The starting design is a 63-residue minibinder that lays three helices against its target, a flavodoxin domain-containing protein from Actinomycetes. All structures here are computed, and every change in binding is a prediction, not a measurement.

Target sequence: MKNVLVAYATRMGATAEIAEAIADELRSADLAVDVRACSPDLDAAGYDAVVIGSPVYLNRWLKDAVDYLKRHATELSRRPVWLFQSGPCGEGAADEQIGAPVAVRKAAILIGTDPPRTFGGRLDRTKATGPVSRWMATGTYEGDFRDFDKIRAWASSIAGELTQPSSNGETRHRPAVPQSRRRHSRIKVDR

Starting design: MMSEEELEALLQKLKKKLFAYKASGGKDKTPDELYDELQAVVDSEEGVPEDFLDAVTMAFTYH

Co-folded model of the target and the binder:
Amino acid sequence: MKNVLVAYATRMGATAEIAEAIADELRSADLAVDVRACSPDLDAAGYDAVVIGSPVYLNRWLKDAVDYLKRHATELSRRPVWLFQSGPCGEGAADEQIGAPVAVRKAAILIGTDPPRTFGGRLDRTKATGPVSRWMATGTYEGDFRDFDKIRAWASSIAGELTQPSSNGETRHRPAVPQSRRRHSRIKVDR
Amino acid sequence: MMSEEELEALLQKLKKKLFAYKASGGKDKTPDELYDELQAVVDSEEGVPEDFLDAVTMAFTYH
């Protein structure tokens, strides 16, 4: 049984709920899964694979997640890693892909993984302090734009890669030389 | 602990910087440099809720 870490950063809880949904789908595929908030002490070395995500605000991941990627890049580069991000709100948000922030793109290169998969976000004014909550209420983007069917489908594809029987080529285990993209699923952002 | 009025004043300071950045087309500085400026404004205050800046940047990004 493979042991998977799902690490996340969150401020309003929406991304933590995405992380839990990913973990539940992976567990249904008989993977052992720990769900943890990103922290300096969260070691990747004890896991066969890692999934890491953060919301995107102001074209940045939350600091805890960026710092985690940087701090643990060497250990992450030694196993399969998937990245996800949440953010887009409003009409069409559940289908939108956005580019990775620069720090995340650089970290993905060091780790040897694809840029993050984007999921819709949640803008919930009840989770913010008074003046910020009032500001959120003046926009048209308040709501929950996460598509949990898409989130679970993505997690199922990860489970498929981790539980596939051995075959010829690159699907059995990571190469000795990190020169190619793993069996990670990645959709190019809109242009 | 900041009062409602103090939080509103802080929000207006942060919004001023955010909308100036948007009006410049984002050419004057990187997102990280902008965040650092906003964090410095927050750090000059006492009693700011822990998630206040992240909520402000979320509201700006998706407003």

The binder's first helix lies along the target helix bearing Pro131, Val132, Arg134 and Trp135. Its second helix meets the target loop running from Leu58 to Arg60. Its third helix spans both regions and also reaches target loops around Met12, Gly87 and Leu123. Acidic binder residues form salt bridges with the target's Arg11, Arg60 and Arg134. Each mutant is compared with the baseline, the best design so far, which is initially this one.

Binding after Ala59→Gly, in the binder's third helix, is predicted to be weaker. The alanine's methyl group rests against the target's Trp135 and Met136, whereas glycine hardly reaches either. Lost packing is a likely cause, and glycine's flexibility may also loosen the helix. Alanine stays.

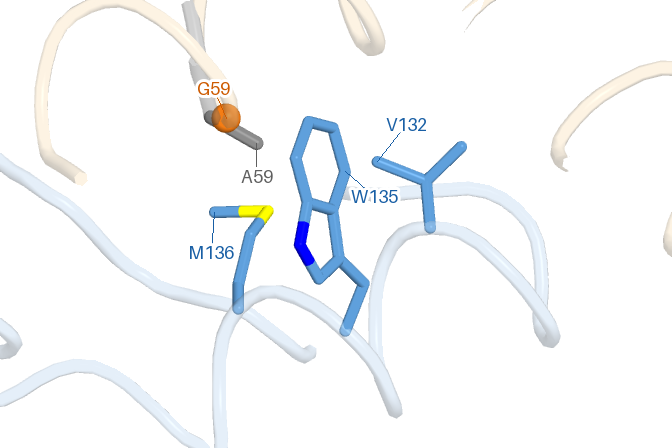
Ala59→Gly beside the target's Val132, Trp135 and Met136, with the old side chain in gray, the new in orange and target residues in blue. The close-ups each come from a single predicted structure, whose polar contacts are dashed; only those that persist from model to model count as bonds in the text.

The bottom line on Leu34→Ile, in the second helix, is essentially unaffected binding in the prediction. Both isomers lie against the target's Leu58, so this greasy contact seems indifferent to where the side chain branches. The baseline keeps leucine.

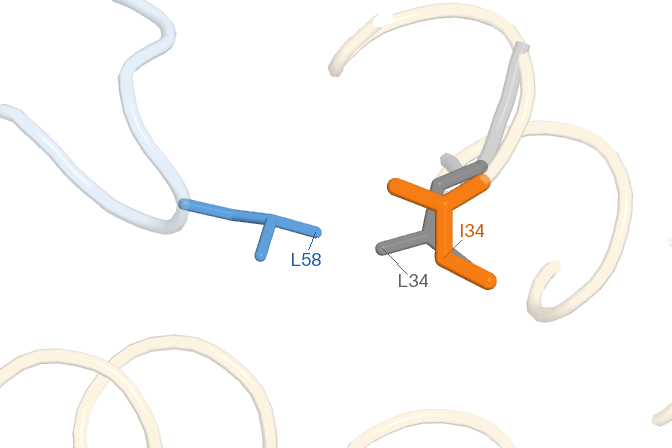
Leu34→Ile next to the target's Leu58.

The Tyr62→Phe mutant, altered at the end of the third helix, is expected to bind about as avidly as the baseline. Tyrosine hydrogen-bonds to the backbone of the target's Val56 and touches Tyr57, Gly87, Pro88 and Cys89. Phenylalanine gives up Val56 and Tyr57, keeps the rest, and picks up Leu123 and Tyr141. The hydroxyl appears dispensable, perhaps because new ring contacts compensate. Tyrosine is retained.

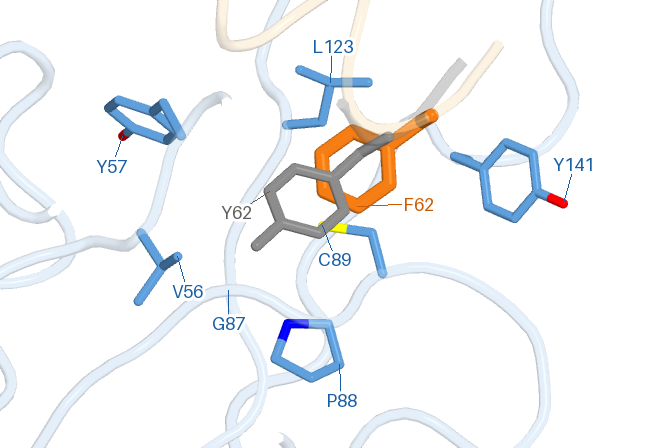
Tyr62→Phe among the target's Val56, Tyr57, Gly87, Pro88, Cys89, Leu123 and Tyr141.

Met58→Ile, in the third helix, yields a binder predicted to grip the target more firmly. Both side chains contact the target's Met12 and Tyr57, but isoleucine trades Leu123 for Met136. Its neighbors adjust too: the binder's Ala55 now meets Val132, while Tyr62 leaves Tyr57 for Leu123 and moves its hydrogen bond from the Val56 backbone to that of Gly87. A compact, less flexible side chain may let this helix seat better. This mutant becomes the baseline.

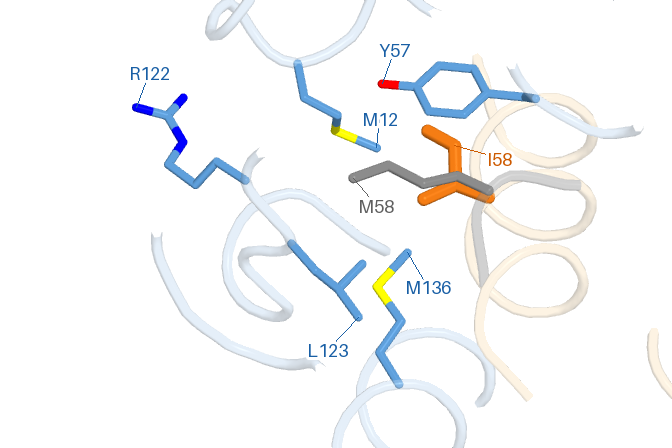
Met58→Ile with the target's Met12, Tyr57, Arg122, Leu123 and Met136.

Following Ile58→Phe, the binder is expected to bind far less tightly. The ring keeps isoleucine's partners and adds the target's Arg122 and Leu123. However, the binder's Ala55 loses Val132, and Tyr62 leaves Leu123 and returns its hydrogen bond to Val56. The ring probably crowds a site better suited to an aliphatic side chain, a reminder that touching more residues need not mean fitting better. Isoleucine stays.

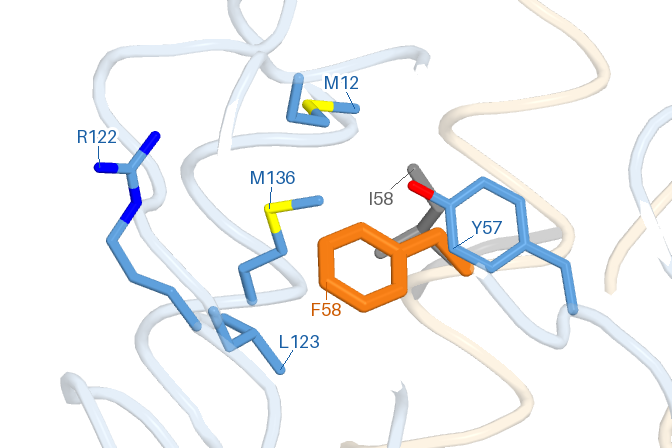
Ile58→Phe with the target's Met12, Tyr57, Arg122, Leu123 and Met136.

Predicted binding after Lys15→Ser, in the first helix, is much weaker. Lysine lies against the target's Trp135, where its hydrocarbon stem can cover the ring and its positive charge may be attracted to the aromatic face. Serine only grazes the tryptophan, and a new contact between the binder's Glu8 and the target's Pro131 apparently cannot compensate. The edit is dropped.

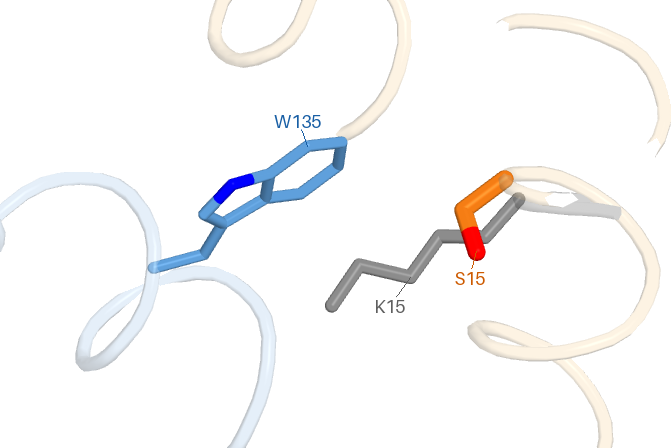
Lys15→Ser beside the target's Trp135.

The bottom line on Leu7→Phe, earlier in the same helix, is poorer predicted binding. Either residue sits on the target's Pro131, so the larger ring finds no new partner, while the binder's Ala55 loses touch with Val132. The extra bulk may nudge the binder out of position. Leucine remains.

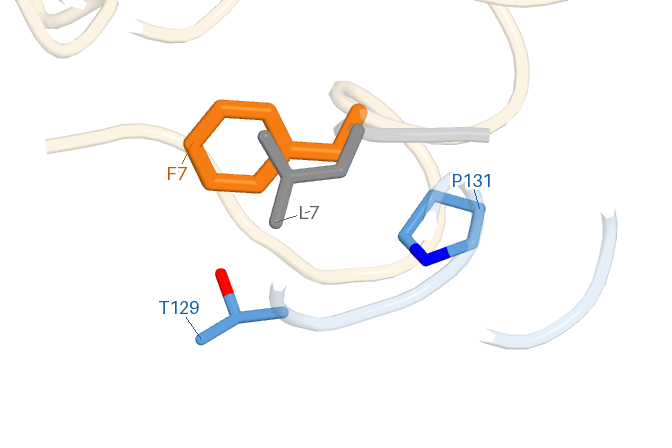
Leu7→Phe near the target's Thr129 and Pro131.

The His63→Leu mutant, changed at the binder's C-terminus, is predicted to bind less avidly than the baseline. Histidine and leucine both lean on the target's Trp135, so the contacts offer no clear explanation. Histidine is kept.

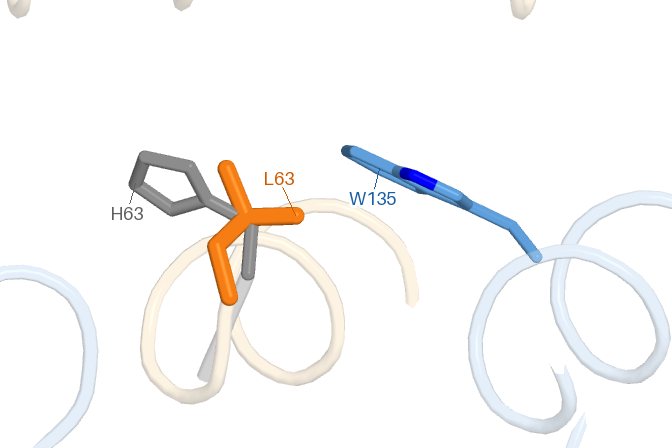
His63→Leu beside the target's Trp135.

Lys15→Glu yields a binder modelled to grip the target far less firmly. Glutamate still reaches the target's Trp135, and the binder's Glu8 again gains Pro131, but its Leu34 loses the target's Leu58. Simply touching the tryptophan appears insufficient, and a negative charge is plausibly a poor partner for its electron-rich ring. The baseline is unchanged.

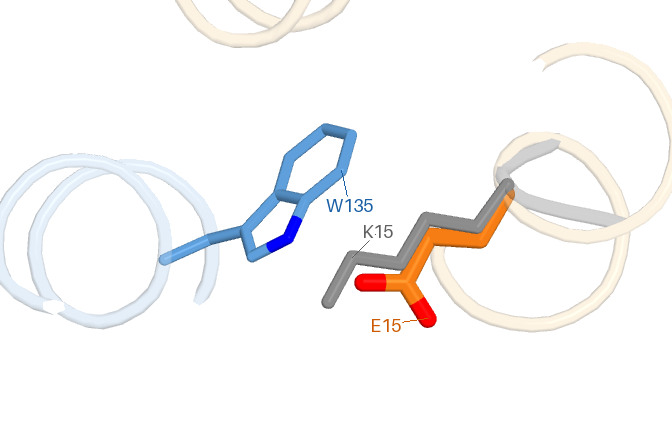
Lys15→Glu beside the target's Trp135.

Following Phe52→Ala, at the start of the third helix, the binder is expected to bind much less tightly. Phenylalanine rests on the target's Val132, but the mutant cannot be placed reliably on the target, so its contacts are unknown. The ring may anchor the interface, support the binder's own fold, or both. Phenylalanine stays.

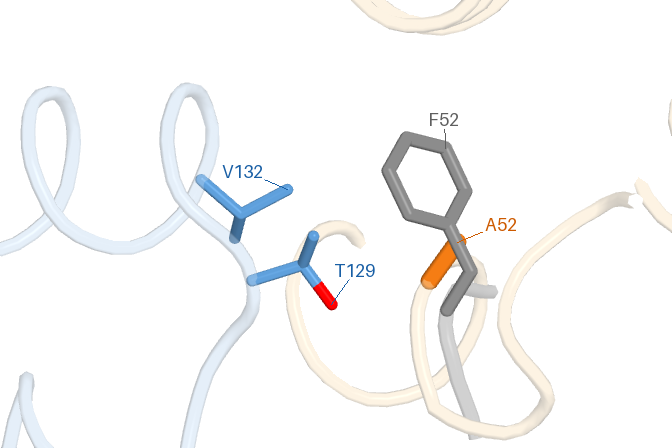
Phe52→Ala, laid onto the baseline's pose, near the target's Thr129 and Val132.

Binding after Tyr62→Glu is computed to be far weaker. In this baseline, tyrosine hydrogen-bonds to the target's Gly87 backbone and nestles among Gly87, Cys89, Leu123 and Tyr141. Glutamate keeps only Tyr141, with which it forms a backbone hydrogen bond. Elsewhere the binder's Pro49 gains Thr129 and its Ile58 gains Leu123, but Pro31 loses Arg60, and Thr61 loses its hydrogen bond to the target's Leu58 backbone. Since phenylalanine was tolerated, this largely nonpolar site seems to need a ring more than a polar tip. The edit is discarded.

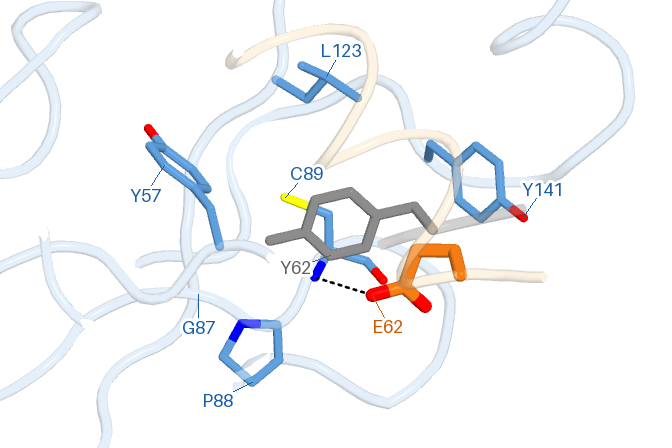
Tyr62→Glu among the target's Tyr57, Gly87, Pro88, Cys89, Leu123 and Tyr141.

The bottom line on Ala59→Trp is much poorer predicted binding. Tryptophan keeps the target's Trp135 and Met136 and extends to Leu123 and Gly139. Meanwhile the binder's Ile58 loses Met136, and Tyr62 leaves Tyr141 for Pro88, shifting its hydrogen bond from Gly87 to Val56. Together with the glycine result, this suggests a space that a methyl group fills and a large ring overfills. Alanine is retained.

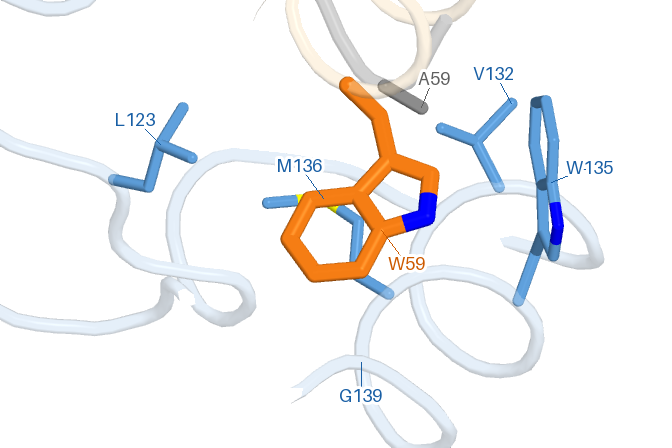
Ala59→Trp with the target's Leu123, Val132, Trp135, Met136 and Gly139.

The Pro31→Lys mutant, altered at the start of the second helix, is expected to bind far less avidly than the baseline. Proline sits against the target's Arg60, whereas lysine contacts Leu58 and Asn59 instead. Its positive charge may be unwelcome near the arginine, and the helix may miss proline's rigidity. Proline stays.

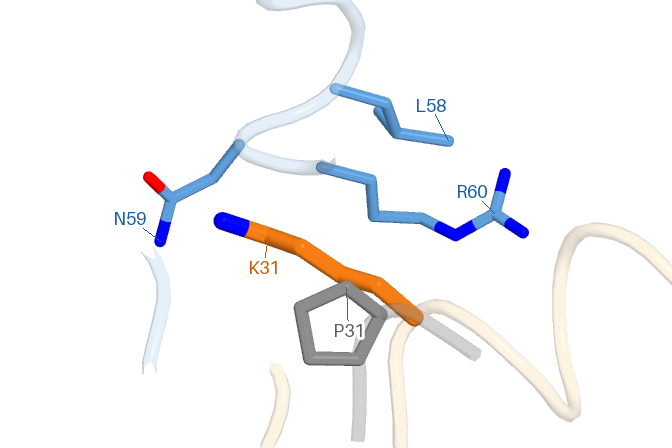
Pro31→Lys beside the target's Leu58, Asn59 and Arg60.

Lys15→Val yields a binder predicted to grip less firmly, though the loss is smaller than with serine or glutamate. Valine, like lysine, contacts the target's Trp135. A reading that fits all three substitutions is that nonpolar contact with the ring helps, while lysine's length and positive charge add something more. Lysine is kept.

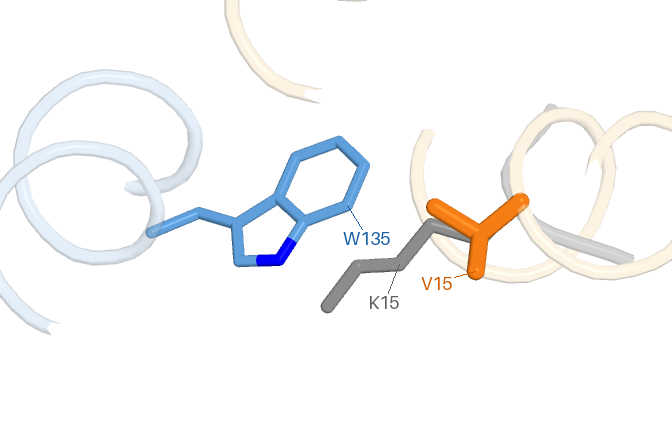
Lys15→Val beside the target's Trp135.

Following Ala55→Glu, in the third helix, the binder is expected to bind more tightly. Alanine touches only the target's Val132. Glutamate keeps that contact, extends to Ala128 and Thr129, and hydrogen-bonds to both the backbone and the side chain of Thr129. The binder's Phe52 also gains Thr129, and its Tyr62 regains Tyr57. The carboxylate probably helps because this loop offers it hydrogen-bond donors. This mutant becomes the baseline.

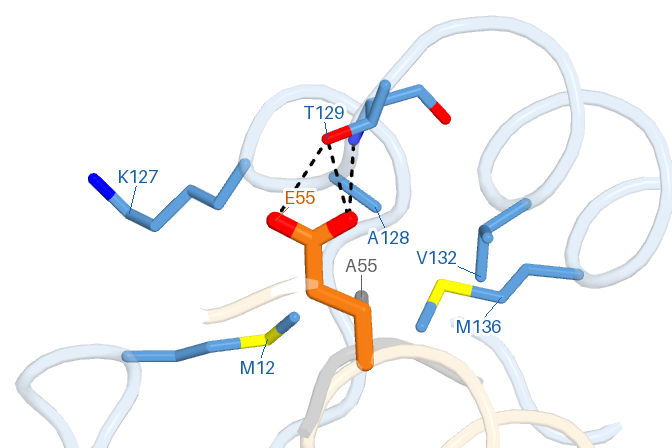
Ala55→Glu with the target's Met12, Lys127, Ala128, Thr129, Val132 and Met136.

The best design overall thus carries Met58→Ile and Ala55→Glu. It is predicted to bind far better than the starting design, and its interface is modelled with confidence.

Final design: MMSEEELEALLQKLKKKLFAYKASGGKDKTPDELYDELQAVVDSEEGVPEDFLDEVTIAFTYH

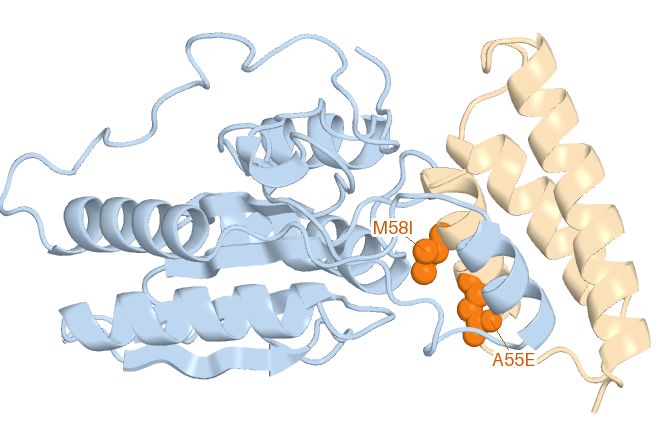
The whole final complex, with the target in pale blue, the binder in pale orange and the side chains that differ from the start as orange spheres.

For this target, the predictions favor a closely fitted third helix. In the binder, that means a large hydrophobic residue at Phe52, a hydrogen-bond acceptor at Glu55, a compact aliphatic group at Ile58, a methyl at Ala59 and an aromatic ring, tyrosine or phenylalanine, at position 62. The target's Trp135 is best served by the binder's Lys15 and His63, and its Arg60 by the binder's Pro31, while binder position 34 accepts leucine or isoleucine. The salt bridges to the target's arginines persist in the final model, though no edit tests them.

The predictions argue against bulky rings at binder positions 7, 58 and 59, and against trimming positions 15, 52 or 59. Charge needs careful placement: glutamate is favored beside the target's Thr129 but disfavored at binder positions 15 and 62, as is lysine at position 31.